Researcher: The target is the metal-binding protein SmbP from Nitrospirota: MRSYTLYILGISFSALLMAEGTQAGPLESTDHPHEESVSAVHEAEHEVDHAWEVYHRAALGGTVASPKLQAKIEEHLHQARTLITQAQEAADQGDTDQVERLVKQVRTHTIHAIEGSKESKQ

The starting nanobody, numbered sequentially along its chain, is: QVQLVESGGGLVQAGDSLRLSCAASGRDFSEYQEGWFRQAPGKERERVASIDTTKGSPDYADSVKGRFTISRDNAKRTLYLQMNTLKPEDTAVYYCAADAKGQPLYWGQGTQVTVSS

Modelled complex:
């Protein structure tokens, strides 16, 4: 009997209603870099969700039936989730350079997961 | 979290039929994709049948097409595999699997099917 204890990251999604970024204030604000960072993290989250769906269709469709290959792909997807959490924290702190670096790492993992899910044998 | 329990396996003769059940329990059961897999001794696990519950479209491995039918009873949260015209090469441990959004597949413990000549 194998039991996986899965930690569901109970992230309460405060649905950030996107404010229109067209403030015509007298001072230039940094809102555009912050809003771009939050948007980049949300886009990366959608990429991770898509990679999970691609993997599930491959695994249930029989292309990726090997337990070893499934574990390798799932490791990439789990690492991508961890990096998303870190990217969200960096965005909350206004560290836009760190957000960019973390989102790039997320993409590396999602690409590996999607490519691994497209192999016709394993 | 979801727990899957297979039942309905056993020893039968070639040509016989069996019906496997996979009862799902727990919260937030995924309703997107479910499937049956099997593993014969000394072989890798292989997919037998799957169903995408949003499209209702079953898909089958070539070796079982026309003989096996996957179906689902949503009210009972139970996935079925009707196996007709069984052959000795169908002998395996049969597992059900289900997806959960953003998580690894859930697997049951398996039920043994043995088909004698």
């Amino acid at each position: 009997m194998r039991s996986y204890t899965l930690y569901i990251l109970g992230i309460s999604f405060s649905a950030l209603l996107m404010a229109e970024g067209t403030q015509a204030g007298p001072l230039e604000s940094t809102d555009h870099p912050h809003e771009e960072s939050v948007s980049a993290v949300h886009e990366a989250e959608h990429e991770v969700d898509h990679a999970w769906e691609v993997y599930h269709r491959a695994a249930l469709g029989g292309t990726v039936a090997s337990p070893k290959l499934q574990a390798k792909i799932e490791e990439h997807l789990h690492q991508a989730r961890t990096l998303i959490t870190q990217a969200q924290e960096a965005a909350d702190q206004g560290d836009t350079d760190q957000v960019e670096r973390l989102v790039k790492q997320v993409r590396t993992h999602t690409i590996h997961a999607i490519e691994g899910s497209k192999e016709s044998k394993q | 979290q979801v727990q899957l329990v297979e039942s309905g396996g056993g020893l039968v003769q070639a040509g016989d039929s069996l019906r496997l059940s996979c009862a799902a329990s727990g919260r937030d059961f995924s309703e997107y994709q479910e499937g049956w897999f099997r593993q014969a001794p000394g072989k890798e696990r292989e997919r037998v049948a799957s169903i995408d519950t949003t499209k209702g479209s079953p898909d089958y491995a070539d070796s079982v097409k026309g003989r096996f039918t996957i179906s689902r009873d949503n009210a009972k949260r139970t996935l079925y595999l009707q196996m007709n015209t069984l052959k000795p090469e169908d002998t395996a441990v049969y597992y059900c699997a289900a997806d959960a959004k953003g998580q690894p597949l859930y697997w049951g413990q398996g039920t043994q099917v043995t088909v004698s000549s």

Modeller: All structures and binding changes here are computed predictions, not measurements.

Researcher: With the starting nanobody as the reference, is its CDR3 variant Q103→W expected to keep, gain or lose binding?

Modeller: Likely to lose binding. An aromatic ring replaces a polar amide, but neither design can be placed reliably on the target, so no contact explains the loss.

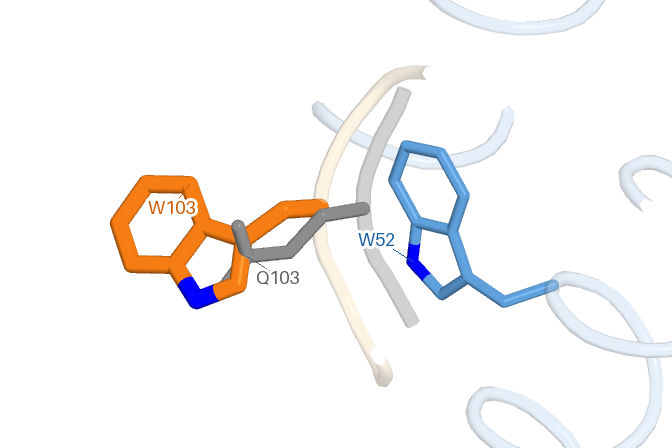
Binder Q103→W near target W52, with the reference overlaid on the variant's pose, the old side chain gray, the new one orange and target residues blue. Throughout, dashed lines are the polar contacts of just the one model drawn; the text counts only contacts that most of the models share.

Researcher: Rate Q33→W in CDR1, with D99→N and Q103→M in CDR3, as positive, negative or null for affinity.

Modeller: Negative, the prediction says. The mutations add hydrophobic surface and remove a charge, yet the binding geometry stays uncertain and none can be blamed individually.

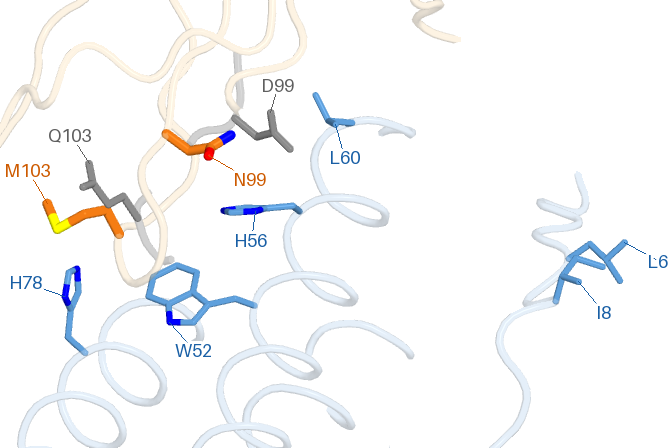
Binder Q103→M and D99→N, with target residues including W52, H56, L60 and H78.

Researcher: Is Q33→L with Q103→R likely to hurt the interaction?

Modeller: Yes, it is predicted to hurt. One glutamine becomes hydrophobic and the other positively charged, with no dependable contacts to show why that does worse.

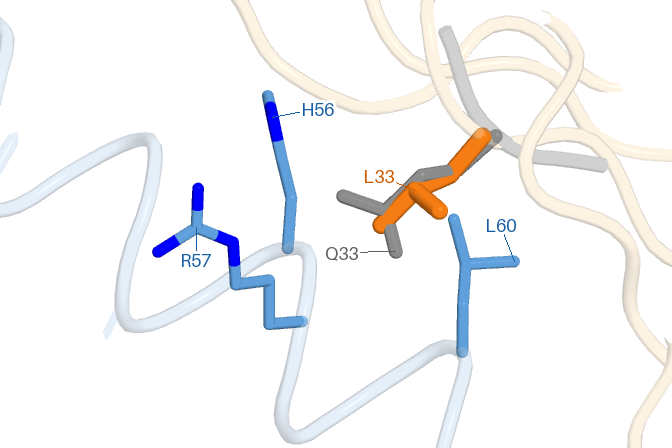
Binder Q33→L with target H56, R57 and L60.

Researcher: Is complex formation favoured or disfavoured by A97→K, at the start of CDR3?

Modeller: Disfavoured in the model. A long, charged side chain replaces a methyl group, but where it would meet the target is unresolved.

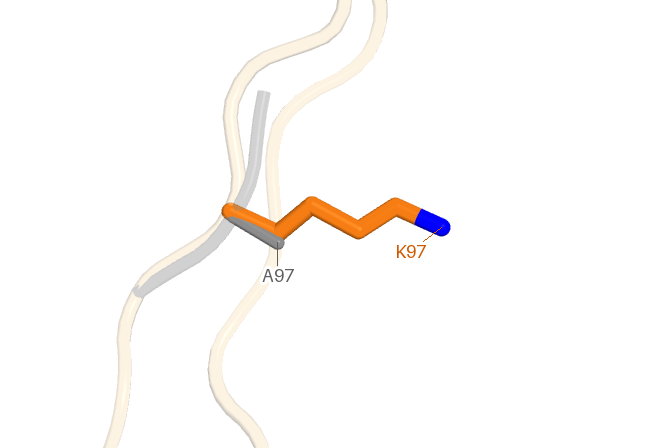
Binder A97→K, with the reference overlaid on the variant's pose and no target residue close enough to draw.

Researcher: Should Q33→F with L105→Y, in CDR1 and CDR3 respectively, keep, gain or lose binding?

Modeller: It is expected to lose binding. Adding an aromatic ring to each loop still leaves the nanobody without a clear docking position.

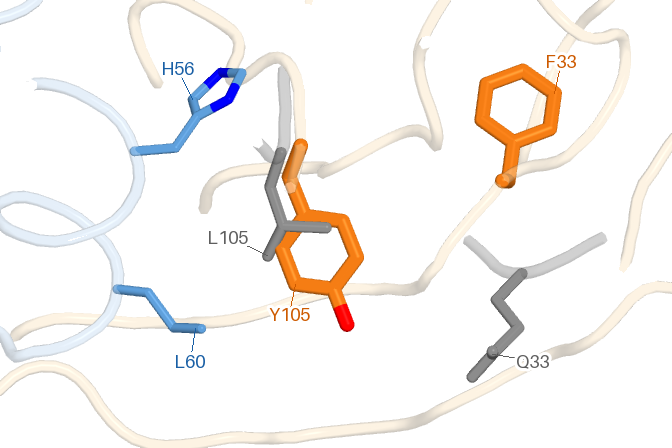
Binder L105→Y and Q33→F near target H56 and L60, with the reference overlaid on the variant's pose.

Researcher: How do you rate S50→D in CDR2, with G102→A and L105→Y in CDR3?

Modeller: Negative for predicted affinity. The variant gains an acid, a methyl group and a phenol ring, and its placement is too doubtful to suggest a cause.

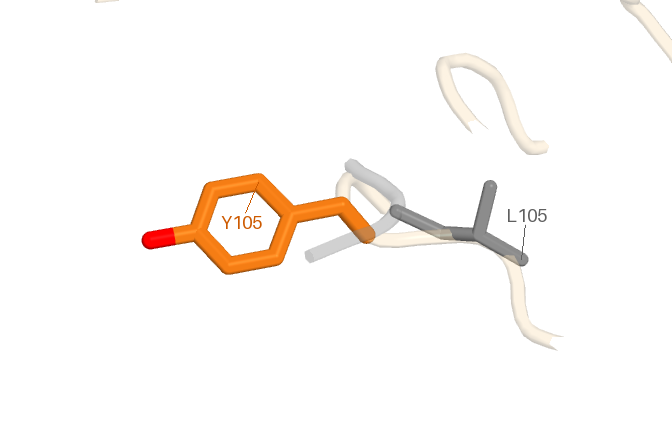
Binder L105→Y, with the reference overlaid on the variant's pose and no target residue within drawing range.

Researcher: Is G102→L alone likely to hurt?

Modeller: No, the predicted interaction stays about the same. Leucine adds bulk where glycine allows flexibility, without settling how the nanobody docks. The mutation is not carried forward.

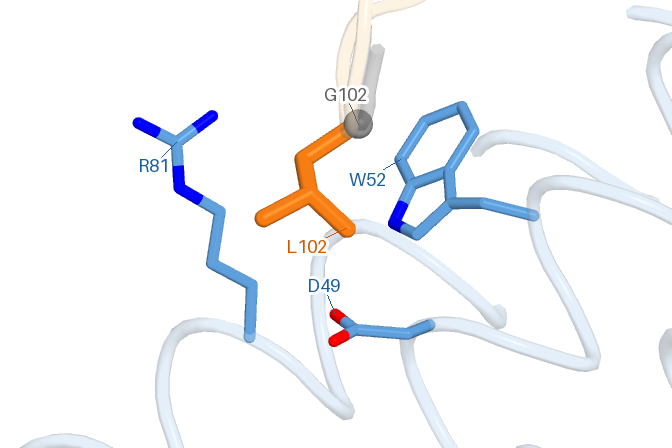
Binder G102→L with target D49, W52 and R81.

Researcher: Does L105→V favour or disfavour the complex?

Modeller: It is computed to disfavour it. Valine is still hydrophobic, though shorter and branched nearer the backbone. There are no trustworthy contacts to compare.

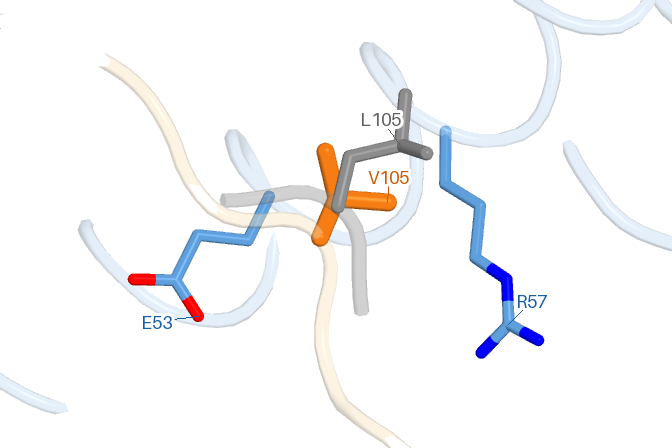
Binder L105→V near target E53 and R57, with the reference overlaid on the variant's pose.

Researcher: Would Q103→Y keep, gain or lose binding?

Modeller: A loss is predicted. Like tryptophan, tyrosine here does worse than glutamine in the starting nanobody, for reasons the uncertain structures cannot reveal.

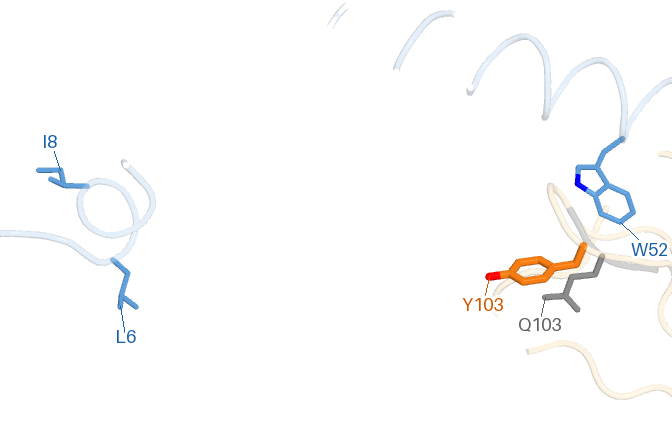
Binder Q103→Y with target L6, I8 and W52.

Researcher: Rate S50→Q, D99→F and L105→F together for affinity.

Modeller: Negative, as modelled. CDR2 gets a longer polar side chain and CDR3 becomes more aromatic, but no convincing interface emerges.

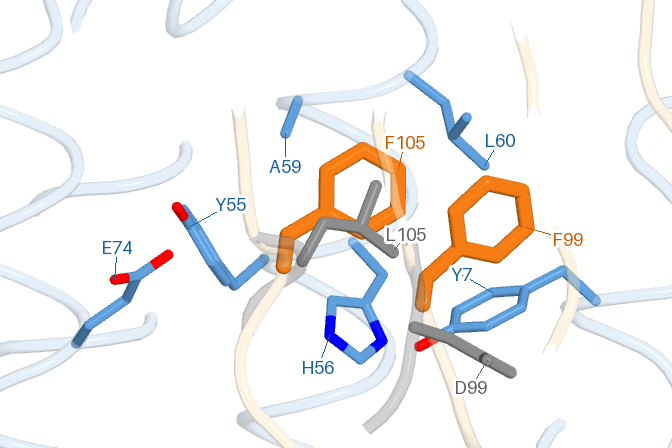
Binder L105→F and D99→F near target residues including Y55, H56, L60 and E74, with the reference overlaid on the variant's pose.

Researcher: Are A97→G and A100→P, both in CDR3, likely to hurt the interaction?

Modeller: Yes, the pair is expected to hurt. Glycine loosens a backbone and proline restricts it, so the loop's shape may change, though no reliable structure confirms this.

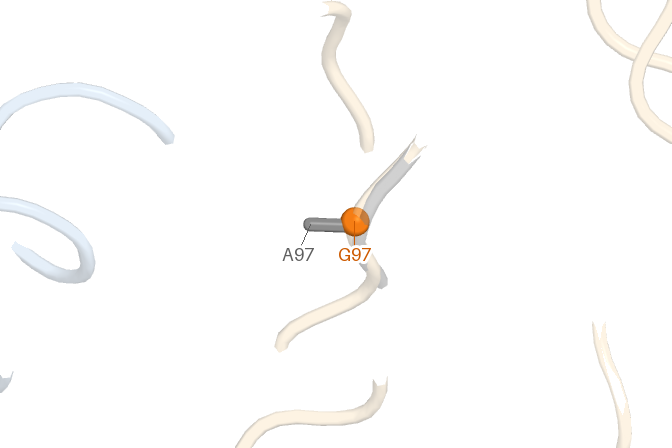
Binder A97→G, with the reference overlaid on the variant's pose and no target residue near enough to show.

Researcher: Is complex formation favoured or disfavoured by G35→Q in CDR1?

Modeller: Disfavoured, according to the prediction. A polar side chain appears where there was none, and the nanobody's orientation on the target remains undetermined.

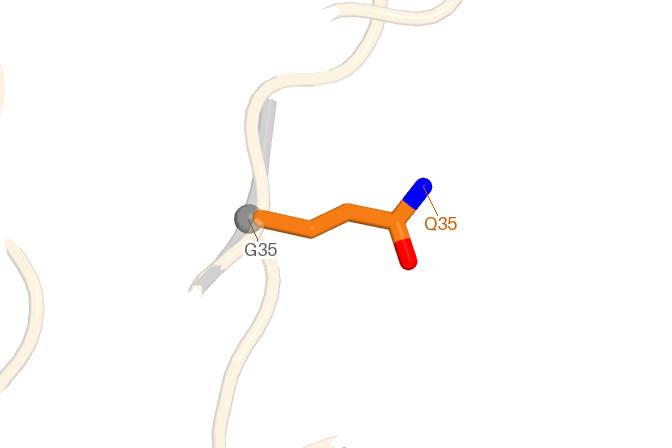
Binder G35→Q, with the reference overlaid on the variant's pose and no target residue close enough to appear.

Researcher: Is G35→L expected to keep, gain or lose binding?

Modeller: It is expected to lose binding. Since polar and hydrophobic replacements both do worse, this position may have little room, an inference without contacts to support it. The starting design remains the reference.

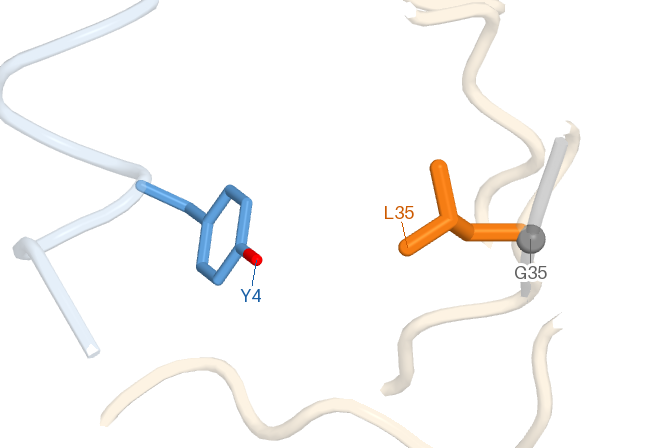
Binder G35→L near target Y4, with the reference overlaid on the variant's pose.

Researcher: Rate the CDR3 pair A100→Q and P104→S as positive, negative or null.

Modeller: Positive, with a large predicted gain, and this variant becomes the reference. The nanobody now has a defined position on a mostly helical surface. Binder S104 hydrogen-bonds to target E74 and H78, while binder Q100 only grazes target H56.

Serine offers a hydroxyl that proline lacks and also frees the backbone. That makes it the likelier contributor, but the mutations arrive together, so the credit cannot be assigned.

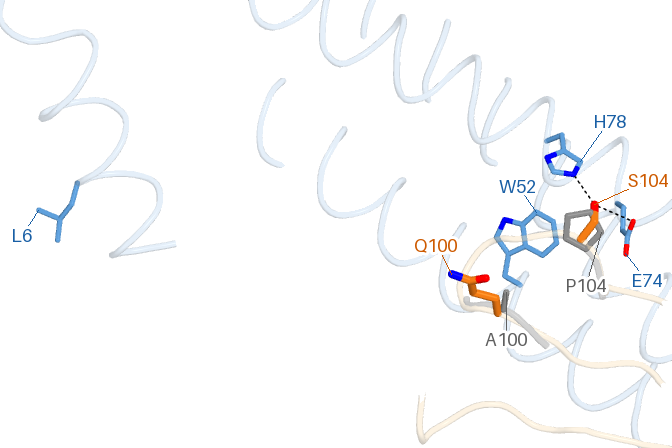
Binder P104→S and A100→Q with target L6, W52, E74 and H78.

Researcher: Is S104→F likely to hurt this new reference?

Modeller: Yes, the predicted loss is large. Phenylalanine's side chain cannot make serine's hydrogen bonds to target E74 and H78, and the defined docking disappears. This suggests that the site needs a small polar group, so S104 stays.

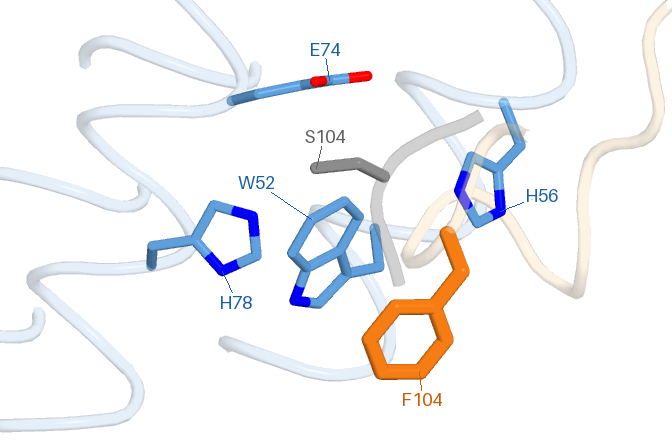
Binder S104→F near target W52, H56, E74 and H78, with the variant overlaid on the reference's pose.

Researcher: Do D99→L, G102→M and S104→H together favour or disfavour the complex?

Modeller: They strongly disfavour it in the model. In the reference, binder D99 rests against target H56 and L60, binder G102 skims target W52, H56 and R81, and binder S104 bonds to target E74 and H78. The variant has no credible placement. Histidine may be too large to stand in for serine, although either other mutation could contribute.

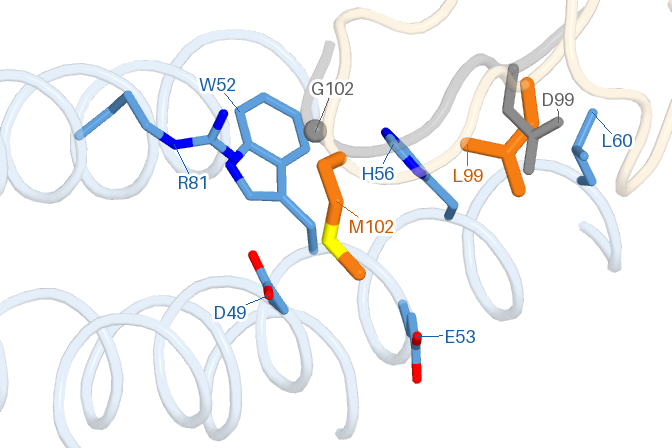
Binder G102→M and D99→L with target D49, W52, E53, H56, L60 and R81.

Researcher: Should A97→D, K101→R and G102→Y, all in CDR3, keep, gain or lose binding?

Modeller: They are predicted to lose a great deal, so the reference stands. Beforehand the contacts are faint: binder A97 with target L60, binder K101 with target D49, and binder G102 with target W52, H56 and R81. Afterwards the docking is uncertain. An acid beside leucine or a crowded tyrosine could be responsible, but neither is isolated.

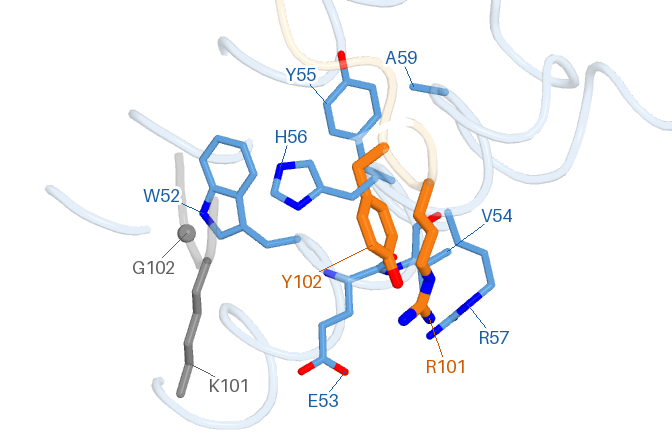
Binder G102→Y and K101→R near target residues including W52, E53, H56 and R57, with the variant overlaid on the reference's pose.

Researcher: Rate D99→A for affinity.

Modeller: Positive in the prediction, and it joins the reference. Where aspartate lies against target H56 and L60, alanine meets only H56. Elsewhere, however, binder Y32 in CDR1 now hydrogen-bonds to and presses against target H56, and binder framework residue R47 gains contact with target L60. A smaller, uncharged side chain plausibly lets its neighbours settle onto this patch.

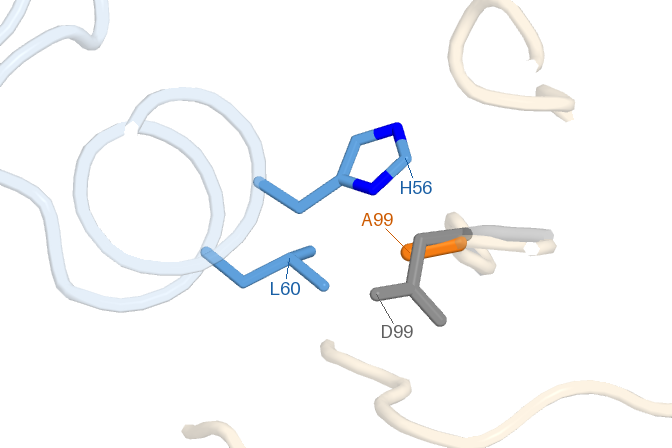
Binder D99→A with target H56 and L60.

Researcher: Are Q33→R, G102→S and Q103→W together likely to hurt the interaction?

Modeller: No, they are predicted to help, and all are carried forward. Unlike the glancing glycine, binder S102 hydrogen-bonds to target D49 and sits against target W52, with a backbone hydrogen bond there too. Binder W103 keeps glutamine's backbone hydrogen bond to target H56 and adds packing against target H78 and R81, whose flat side-chain groups suit an aromatic ring.

Binder R33 retains glutamine's contact with target L60 and also reaches target R57, although that brings like charges close. Binder L105 loses its packing against target H56. The gains apparently outweigh these costs, but no single mutation can take the credit. Q103→W alone does worse in the starting design, so its value may depend on the surrounding residues.

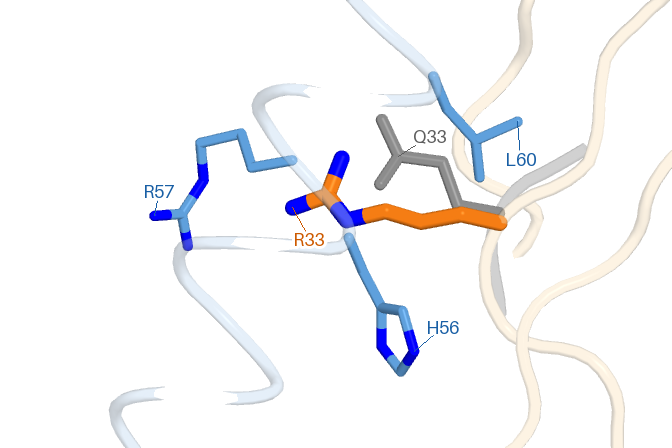
Binder Q33→R with target H56, R57 and L60.

Researcher: Which design is best overall?

Modeller: The one carrying Q33→R, D99→A, A100→Q, G102→S, Q103→W and P104→S. It has a confidently modelled interface and is predicted to bind far better than the start: QVQLVESGGGLVQAGDSLRLSCAASGRDFSEYREGWFRQAPGKERERVASIDTTKGSPDYADSVKGRFTISRDNAKRTLYLQMNTLKPEDTAVYYCAAAQKSWSLYWGQGTQVTVSS

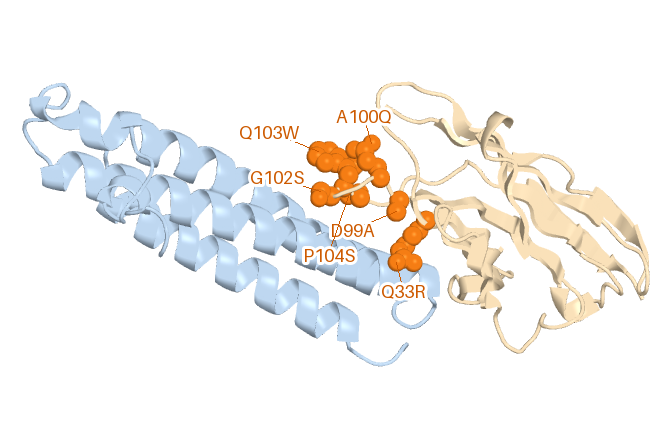
The whole final complex, with the target pale blue, the binder pale orange and side chains that differ from the start as orange spheres.

Researcher: What does this target want from a binder?

Modeller: The predictions favour a CDR3 that fits its helices with small side chains in key places. The clearest case is serine at binder position 104, hydrogen-bonding to target E74 and H78. Alanine suits binder position 99, sharing target H56 with binder Y32. In that setting, serine at 102 facing target D49 and W52, tryptophan at 103 against target H78 and R81, and arginine at 33 are favoured as a group.

Target L60 provides a hydrophobic centre for binder R33, F37, S50 and L105. Binder S50 also hydrogen-bonds to its backbone, and binder L105 makes a backbone hydrogen bond to target E74. The framework extends the interface, with binder R45 meeting target P67 and Q70, and binder R47 meeting target G61 and G62.

The predictions argue against a bulky residue at binder position 104 and, in the starting design, against glutamine or leucine at 35 or valine at 105. They also give no support to adding aromatic or hydrophobic bulk before the nanobody has a defined way to dock.